Target, a putative sterol carrier protein from Mesorhizobium: MSVQEIADKIRSRVASAGFDRSVKFDTGADGVIVIDGATISTDDAPADCTIKLSLDDLDSLISGELNPTMAFMTGKIKVEGDMSVAMALSQLIG

Starting design, a 92-residue minibinder: SDDDDDEDEEIAIRAALLIKLFVENGDKDAAAEVFANFKKRMEAKKSGVSFKYYEKGGRIYFIVRRRDGKKFRAEYDRARKEFSPWKEVKLQ

Co-folded model of the target and the binder:
């Protein structure tokens, strides 16, 4: 349920994929997950793309229960910065 | 009611952005799925907002019609990978 638990769930996928941009999941008061290249951290840092959503929606996205395109279309997630980075990441997680 | 229409217009604009990104990546099936999902949602809520897109001459054209009848058009040039800003167009 925590951002640390979610980061741990996806760490190996991020590390093996060789992602060459940076993305931040920003759940507000519940914390952040910053993916920069092959590394993942819960320490806040700037990123090429910021995805704002609730912690529950982040967990649902990572588990495959929430469709990322529907989440974006309906406003459950908000994307700031380079949207192509968010799209590349969604293919990685899916 | 008025708040719902603003949401529907924003959803249409977001759908156009997704369609453009999927077409850029050559994923026609994903683009069609976005359009189908948008259409189902608008029909289910009986929204006054509509969205259409079509390809012509290597460009993708997007048209959003707002509840008040005003239409906004954007176009994407697939060969040059250039996207125009949204501009109001005459009702046709």
């Amino acid at each position: 349920m925590s951002v640390q638990e979610i980061a741990d769930k996806i760490r190996s996928r991020v590390a093996s994929a060789g992602f060459d941009r940076s993305v931040k999941f920003d759940t507000g008061a519940d914390g952040v997950i910053v993916i920069d290249g092959a590394t993942i951290s819960t320490d806040d840092a700037p990123a090429d793309c910021t995805i704002k959503l609730s912690l529950d929606d982040l967990d649902s996205l990572i588990s495959g229960e929430l469709n990322p395109t529907m989440a974006f279309m309906t406003g459950k997630i908000k994307v700031e910065g380079d949207m192509s980075v968010a799209m590349a990441l969604s293919q990685l997680i899916g | 009611s008025d708040d719902d229409d603003d949401e529907d217009e924003e959803i249409a604009i977001r759908a156009a952005l997704l369609i453009k990104l999927f077409v850029e990546n050559g994923d026609k099936d994903a683009a069609a799925e976005v359009f189908a999902n948008f259409k189902k949602r608008m029909e289910a809520k009986k929204s006054g907002v509509s969205f259409k897109y079509y390809e012509k001459g290597g460009r993708i054209y997007f048209i959003v019609r707002r509840r008040d009848g005003k239409k906004f058009r954007a176009e994407y040039d697939r060969a040059r990978k250039e996207f125009s800003p949204w501009k109001e167009v005459k009702l046709q």

The site on the target comprises the helical residues T69, M70, F72, M73, T74, M83, S84, M87 and Q91 and the loop residues N67, G75 and I77. Nothing here was measured, and all structures and effects on binding are computed. Each step makes replacements in the binder and is compared with the incumbent, the best design up to that point. The first incumbent is the starting design, which cannot be placed reliably on the target.

## Step 1: A15K, L18M, L21I, R41Y

Once A15K, L18M and L21I are introduced in the binder's first helix and R41Y in its second, the predicted interaction weakens. Neither design has a dependable placement, so contacts cannot explain the difference, and the starting design stays.

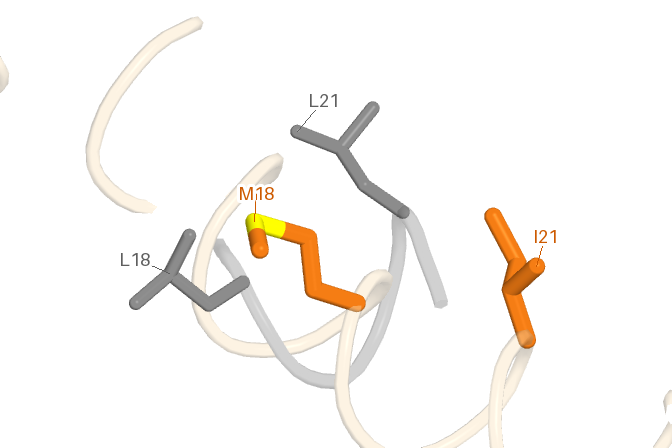
L18M and L21I, with the old binder laid onto the new pose, old side chains gray and new ones orange; target residues, blue in the close-ups, are too distant to be drawn. In every panel, a dashed line is a polar contact in that particular model; some don't hold up in repeat predictions, and the text doesn't count them.

## Step 2: R14D, A15Y, N37Q

Carrying R14D and A15Y in the first helix and N37Q in the second, the binder underperforms the incumbent in predicted binding. The set reverses a charge, adds an aromatic ring and lengthens an amide, but leaves the placement uncertain and is dropped.

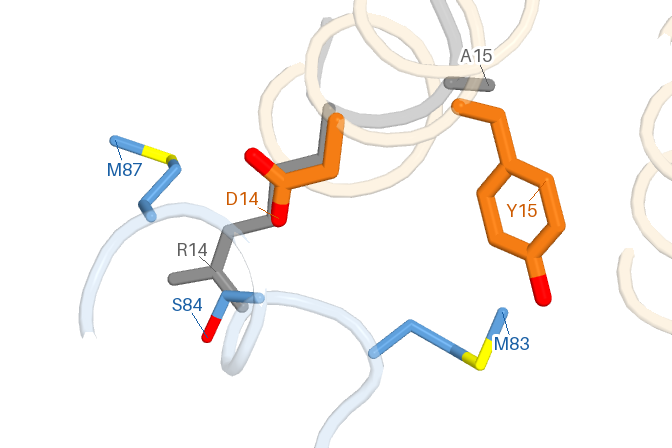
R14D and A15Y with target M83, S84 and M87, the old binder laid onto the new pose.

## Step 3: I11L, F22W, F38H

This step evaluates I11L and F22W in the first helix with F38H in the second, and the result is a looser predicted binder. All three alter hydrophobic side chains, but there is no trustworthy interface against which to interpret them. None is kept.

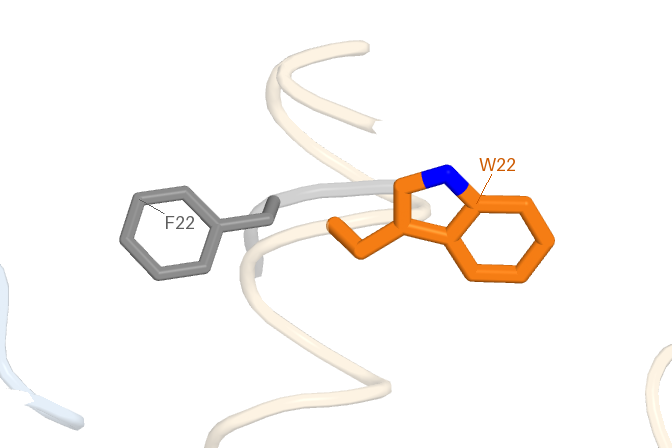
F22W, with the old binder laid onto the new pose and no target residue near enough to draw.

## Step 4: R14H

The consequence of R14H for complex formation is a predicted loss. A long, positively charged side chain in the first helix becomes a shorter, mostly neutral ring. The comparison favors keeping arginine, although both placements are too uncertain to show why.

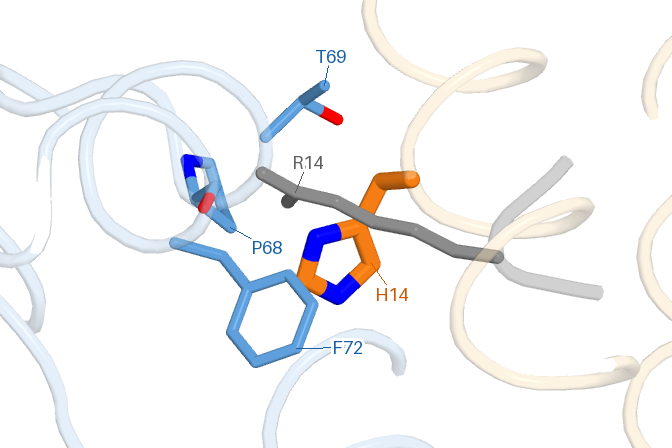
R14H with target P68, T69 and F72, the old binder laid onto the new pose.

## Step 5: F22Y, D27N, K39V, K71E

With F22Y, D27N, K39V and K71E installed, the binder is predicted to be inferior. These lie in its first helix, a loop, its second helix and its third strand, respectively. The binding mode remains unresolved, and the set is discarded.

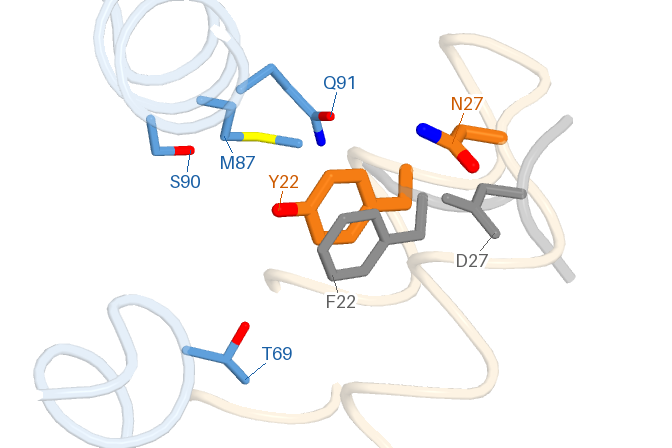
F22Y and D27N with target T69, M87, S90 and Q91.

## Step 6: L21M

Once L21M is introduced, the predicted interaction strengthens. The binder now has a credible placement, in which M21 of the first helix rests against target M83, S84 and M87. Methionine is hydrophobic like leucine but unbranched and more flexible, which may let it adapt to the target's own methionines. This replacement alone accounts for the gain, and the variant becomes the incumbent.

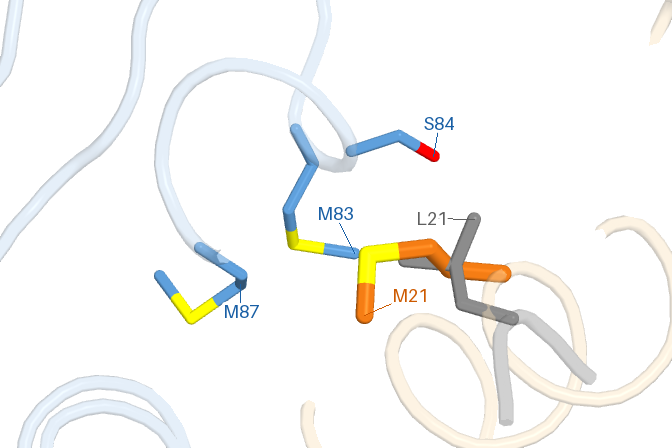
L21M with target M83, S84 and M87.

## Step 7: F22Y, D27N, N37L

The binder carrying F22Y, D27N and N37L outperforms the incumbent in predicted binding. Binder N37 lay against target M70, whereas L37 meets T69, whose methyl group is a plausible partner for leucine. Binder residue 22 gives up T69 and, as tyrosine, only grazes target M87 and Q91. Residue 27 makes no lasting contact in either form.

The interface also shifts. Binder I11, R14 and V34 gain target T74, G75 and T69, respectively, while binder L18 loses M73 and M21 loses M87. F22Y and D27N were in the unfavorable set of step 5, but with other partners and on another background, so N37L cannot be singled out. All three are carried forward.

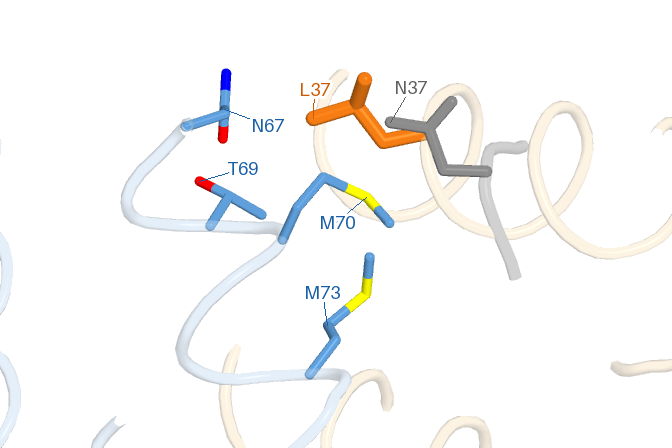
N37L with target N67, T69, M70 and M73.

## Step 8: R14E, A15F, L37R, F38W

Here R14E, A15F, L37R and F38W are evaluated, giving a far looser predicted binder. In the incumbent, R14 hydrogen-bonds to the backbone of target F72 and lies along F72, M73 and G75. Binder A15 and F38 contact target M73, and L37 contacts T69.

The variant can no longer be positioned reliably. Glutamate cannot donate arginine's hydrogen bond, larger rings may crowd M73, and R37 puts a charge at a nonpolar contact. Any of these could contribute, and the set is dropped.

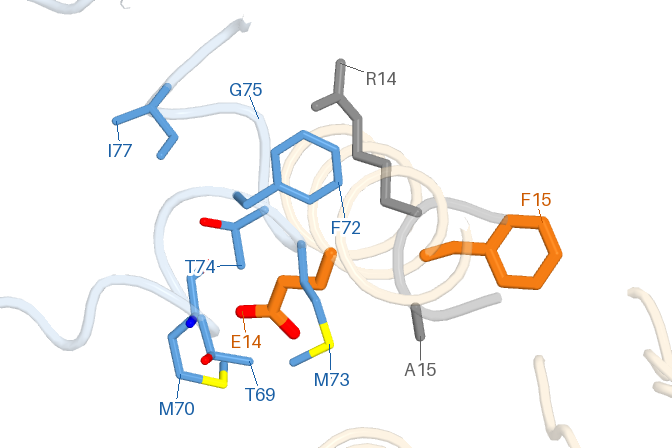
R14E and A15F with target residues including F72, M73 and G75, the variant laid onto the earlier design's pose.

## Step 9: N25L

For N25L, the computed effect on complex formation is a loss. In the first helix, N25 brushes target S84, and L25 has similarly marginal contact with M87. Binder M21 and Y22 gain contact with target M87, while R14 loses G75. These mixed changes do not clearly explain the result, but added hydrophobicity at this edge brings no net benefit, and N25 stays.

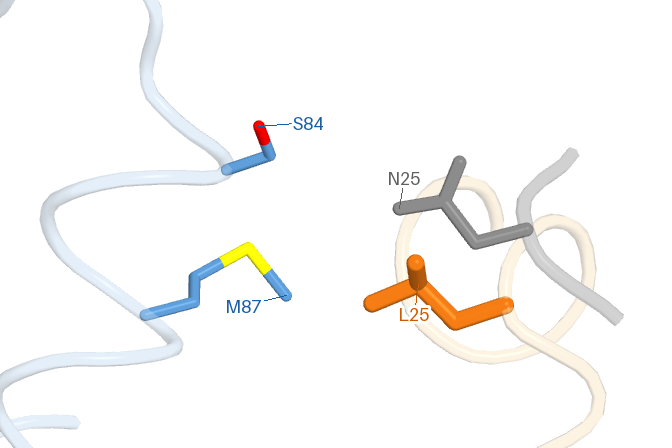
N25L with target S84 and M87.

## Step 10: D29R, R41E, K45R, K46G

With D29R, R41E, K45R and K46G installed, the binder is predicted to be superior. Residues 29 and 45 in the second helix and 46 in the following loop have no persistent target contact before or after. Binder R41 lay against target M70 and T74, and the shorter E41 retains only M70.

Elsewhere, binder L17 gains target F72 and L37 gains M70, while R14 loses G75. The benefit may come from a small repositioning or from altered charge on the binder, and cannot be assigned to one replacement. All four enter the incumbent.

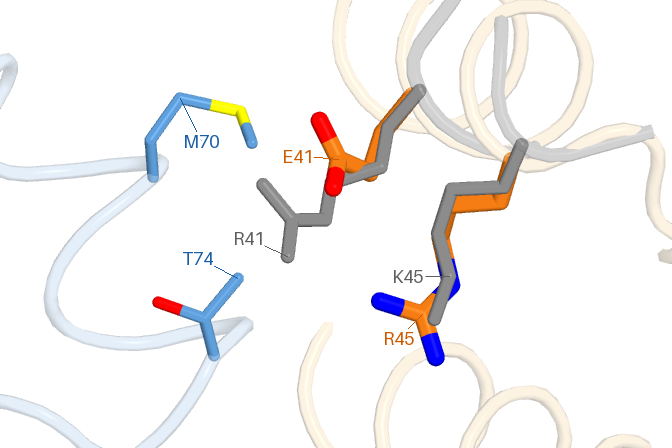
R41E and K45R with target M70 and T74.

## Step 11: R14H, L18E, F38L

Once R14H, L18E and F38L are introduced, the predicted interaction weakens sharply. In the incumbent, L18 sits among target T69, F72, M83 and M87, R14 bonds to the F72 backbone, and F38 only skims M73. The variant has no dependable placement.

A carboxylate in the largely nonpolar surroundings of residue 18 is likely to be costly. However, R14H was unfavorable by itself in step 4, so L18E need not be the sole cause. The incumbent is unchanged.

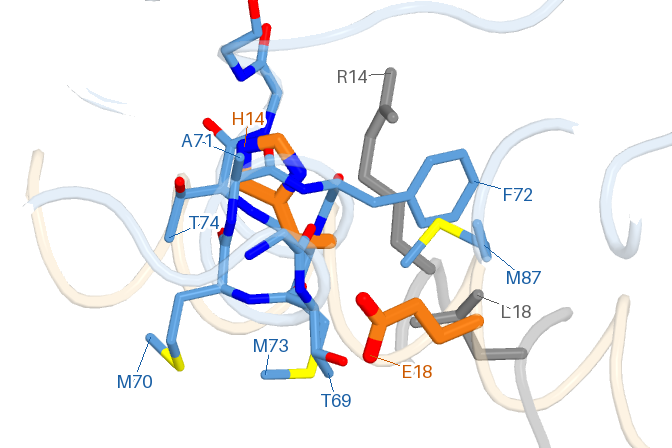
L18E and R14H with target residues including T69, F72, M73 and M87, the variant laid onto the earlier design's pose.

## Step 12: M21H

Carrying M21H, the binder falls short of the incumbent in predicted binding. H21 keeps the methionine's contacts with target M83 and S84, but binder L18 loses M83 as Y22 gains M87. A rigid, polar ring probably fits this patch less well than a flexible nonpolar chain, consistent with the preference for methionine over branched leucine in step 6. M21 is retained.

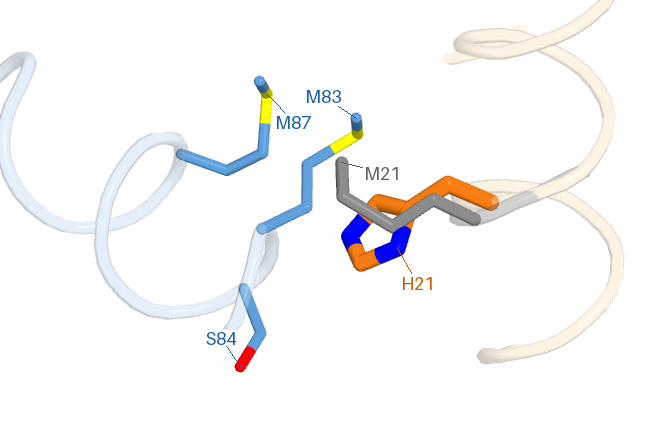
M21H with target M83, S84 and M87.

## Step 13: I13K

The replacement under evaluation is I13K, and it yields a tighter predicted binder. This first-helix position has no sustained target contact as either residue, so contacts do not explain the gain. Lysine may suit a position outside the interface, or form favorable charge interactions with the binder's acidic N-terminal stretch. K13 is carried forward.

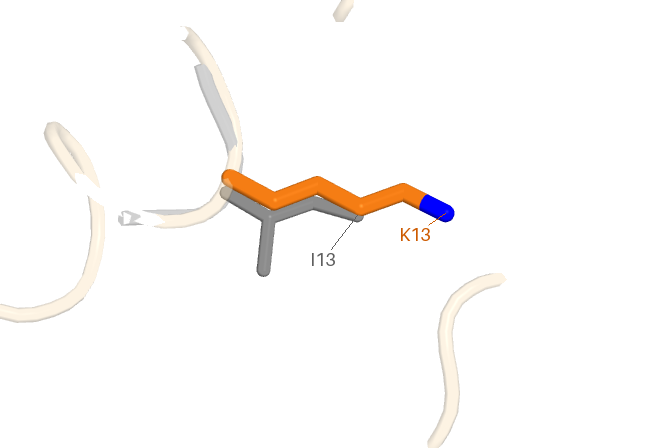
I13K, with no target residue close enough to be drawn.

## Step 14: I11L, A15V, L37V, E41V

Together, I11L, A15V, L37V and E41V produce a large predicted loss in complex formation. Binder residue 11 keeps target M73 but loses T74, and residue 15 stays against M73. Residue 37 trades target T69 for M70, and residue 41 retains only a faint contact with M70.

Valine branches close to the backbone and is less favorable in helices than the residues it replaces. Reduced reach and less stable helices could both contribute, and none of the four is kept.

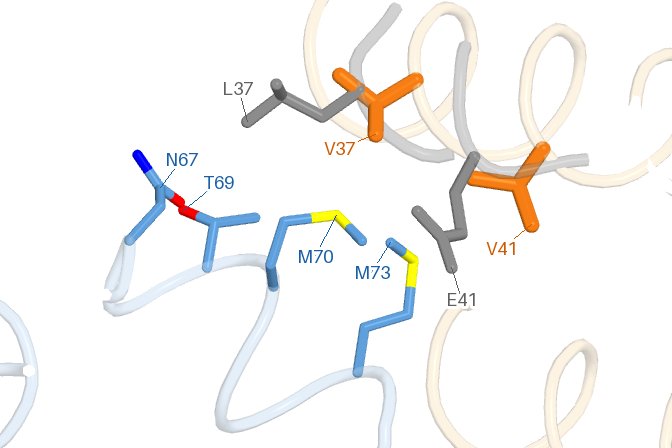
L37V and E41V with target N67, T69, M70 and M73.

## Step 15: L17Q

With L17Q installed, the binder is predicted to be about equivalent. Both side chains lie against target F72 from the first helix, while the hydrogen bond from binder R14 moves from the backbone of F72 to that of M73. Glutamine's methylene groups may supply enough nonpolar contact, suggesting that this position tolerates a polar tip. Without a clear gain, L17 stays.

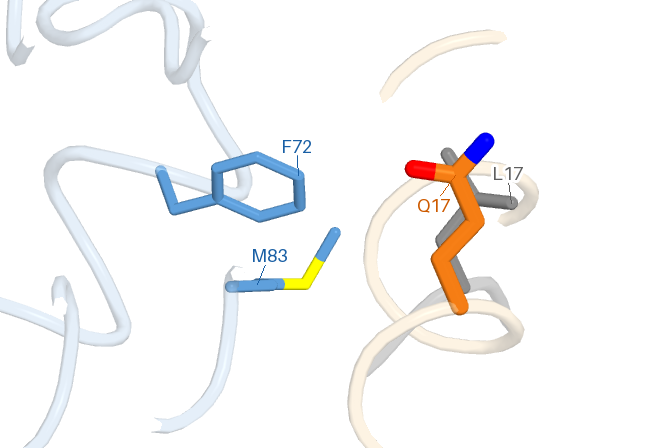
L17Q with target F72 and M83.

## Step 16: L17I, V34I, L37V

Once L17I, V34I and L37V are introduced, the predicted interaction becomes much weaker. Binder residue 17 remains on target F72. V34 sat against target T69, whereas I34 only grazes T69 and M73, and residue 37 leaves T69 for M70 and M73.

The second helix thus loses much of its hold on T69, which may explain the decline. L37V also accompanied the large loss in step 14, making it a suspect, but it is never tested alone. The set is dropped.

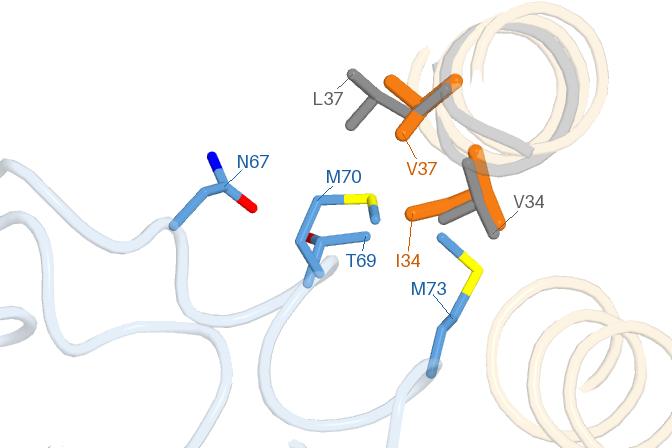
L37V and V34I with target N67, T69, M70 and M73.

## Step 17: L18W

The binder carrying L18W falls far below the incumbent in predicted binding. W18 contacts target T69, F72, M83 and M87, just as leucine does, and binder L17 and M21 even gain M83 and M87, respectively. The R14 hydrogen bond moves to the M73 backbone, but that shift had no evident cost in step 15.

The contacts therefore do not explain the loss. One inference is that the bulky indole strains a space suited to leucine, and L18 is retained.

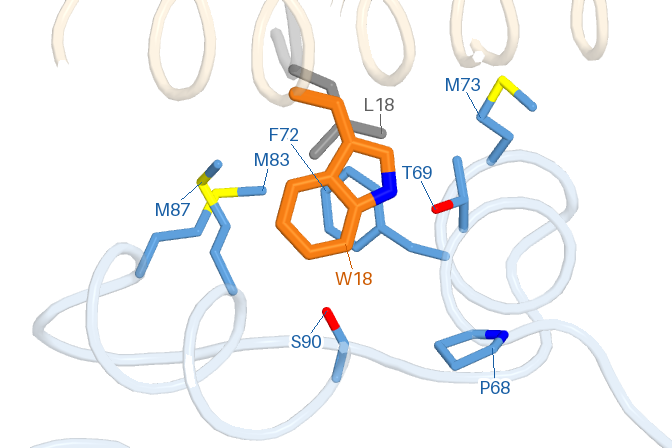
L18W with target residues including T69, F72, M83 and M87.

## The final design and the target's preferences

The best design is the incumbent from step 13: SDDDDDEDEEIAKRAALLIKMYVENGNKRAAAEVFALFKKEMEARGSGVSFKYYEKGGRIYFIVRRRDGKKFRAEYDRARKEFSPWKEVKLQ

It carries I13K, L21M, F22Y, D27N, D29R, N37L, R41E, K45R and K46G. Its predicted binding is far better than that of the starting design, and its interface is modelled with confidence.

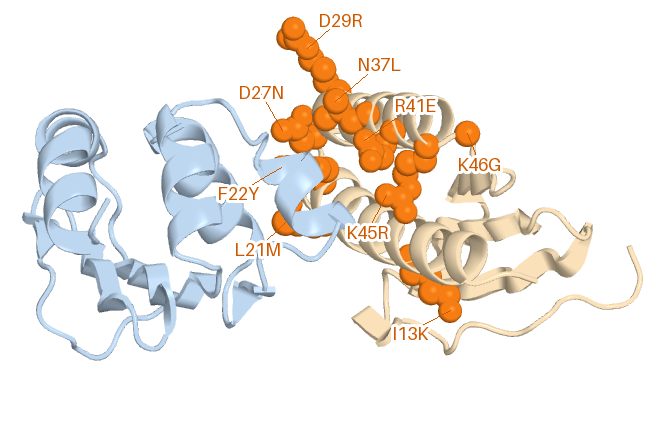
The whole final complex, with the target pale blue, the binder pale orange and side chains that differ from the start as orange spheres.

The predictions favor a mostly nonpolar face formed by two binder helices. On the first, they favor leucine at 18, among target T69, F72, M83 and M87, and flexible methionine at 21, against M83 and S84. Arginine at 14 lies along target F72, M73 and G75 and supplies a backbone hydrogen bond. Binder I11 covers target M73 and T74, and the small A15 meets M73. Position 17, against target F72, accepts leucine or glutamine.

On the second helix, the favored arrangement has V34 and L37 against target T69 and E41 against M70, although these preferences rest on combined replacements. Away from the interface, lysine is favored over isoleucine at binder position 13.

The predictions argue against tryptophan at 18, histidine at 14 or 21, and leucine at 25. Less directly, they disfavor acidic residues at 14 or 18, larger side chains at 15, and valine or arginine at 37. Overall, they favor nonpolar side chains of matched size and shape over added bulk.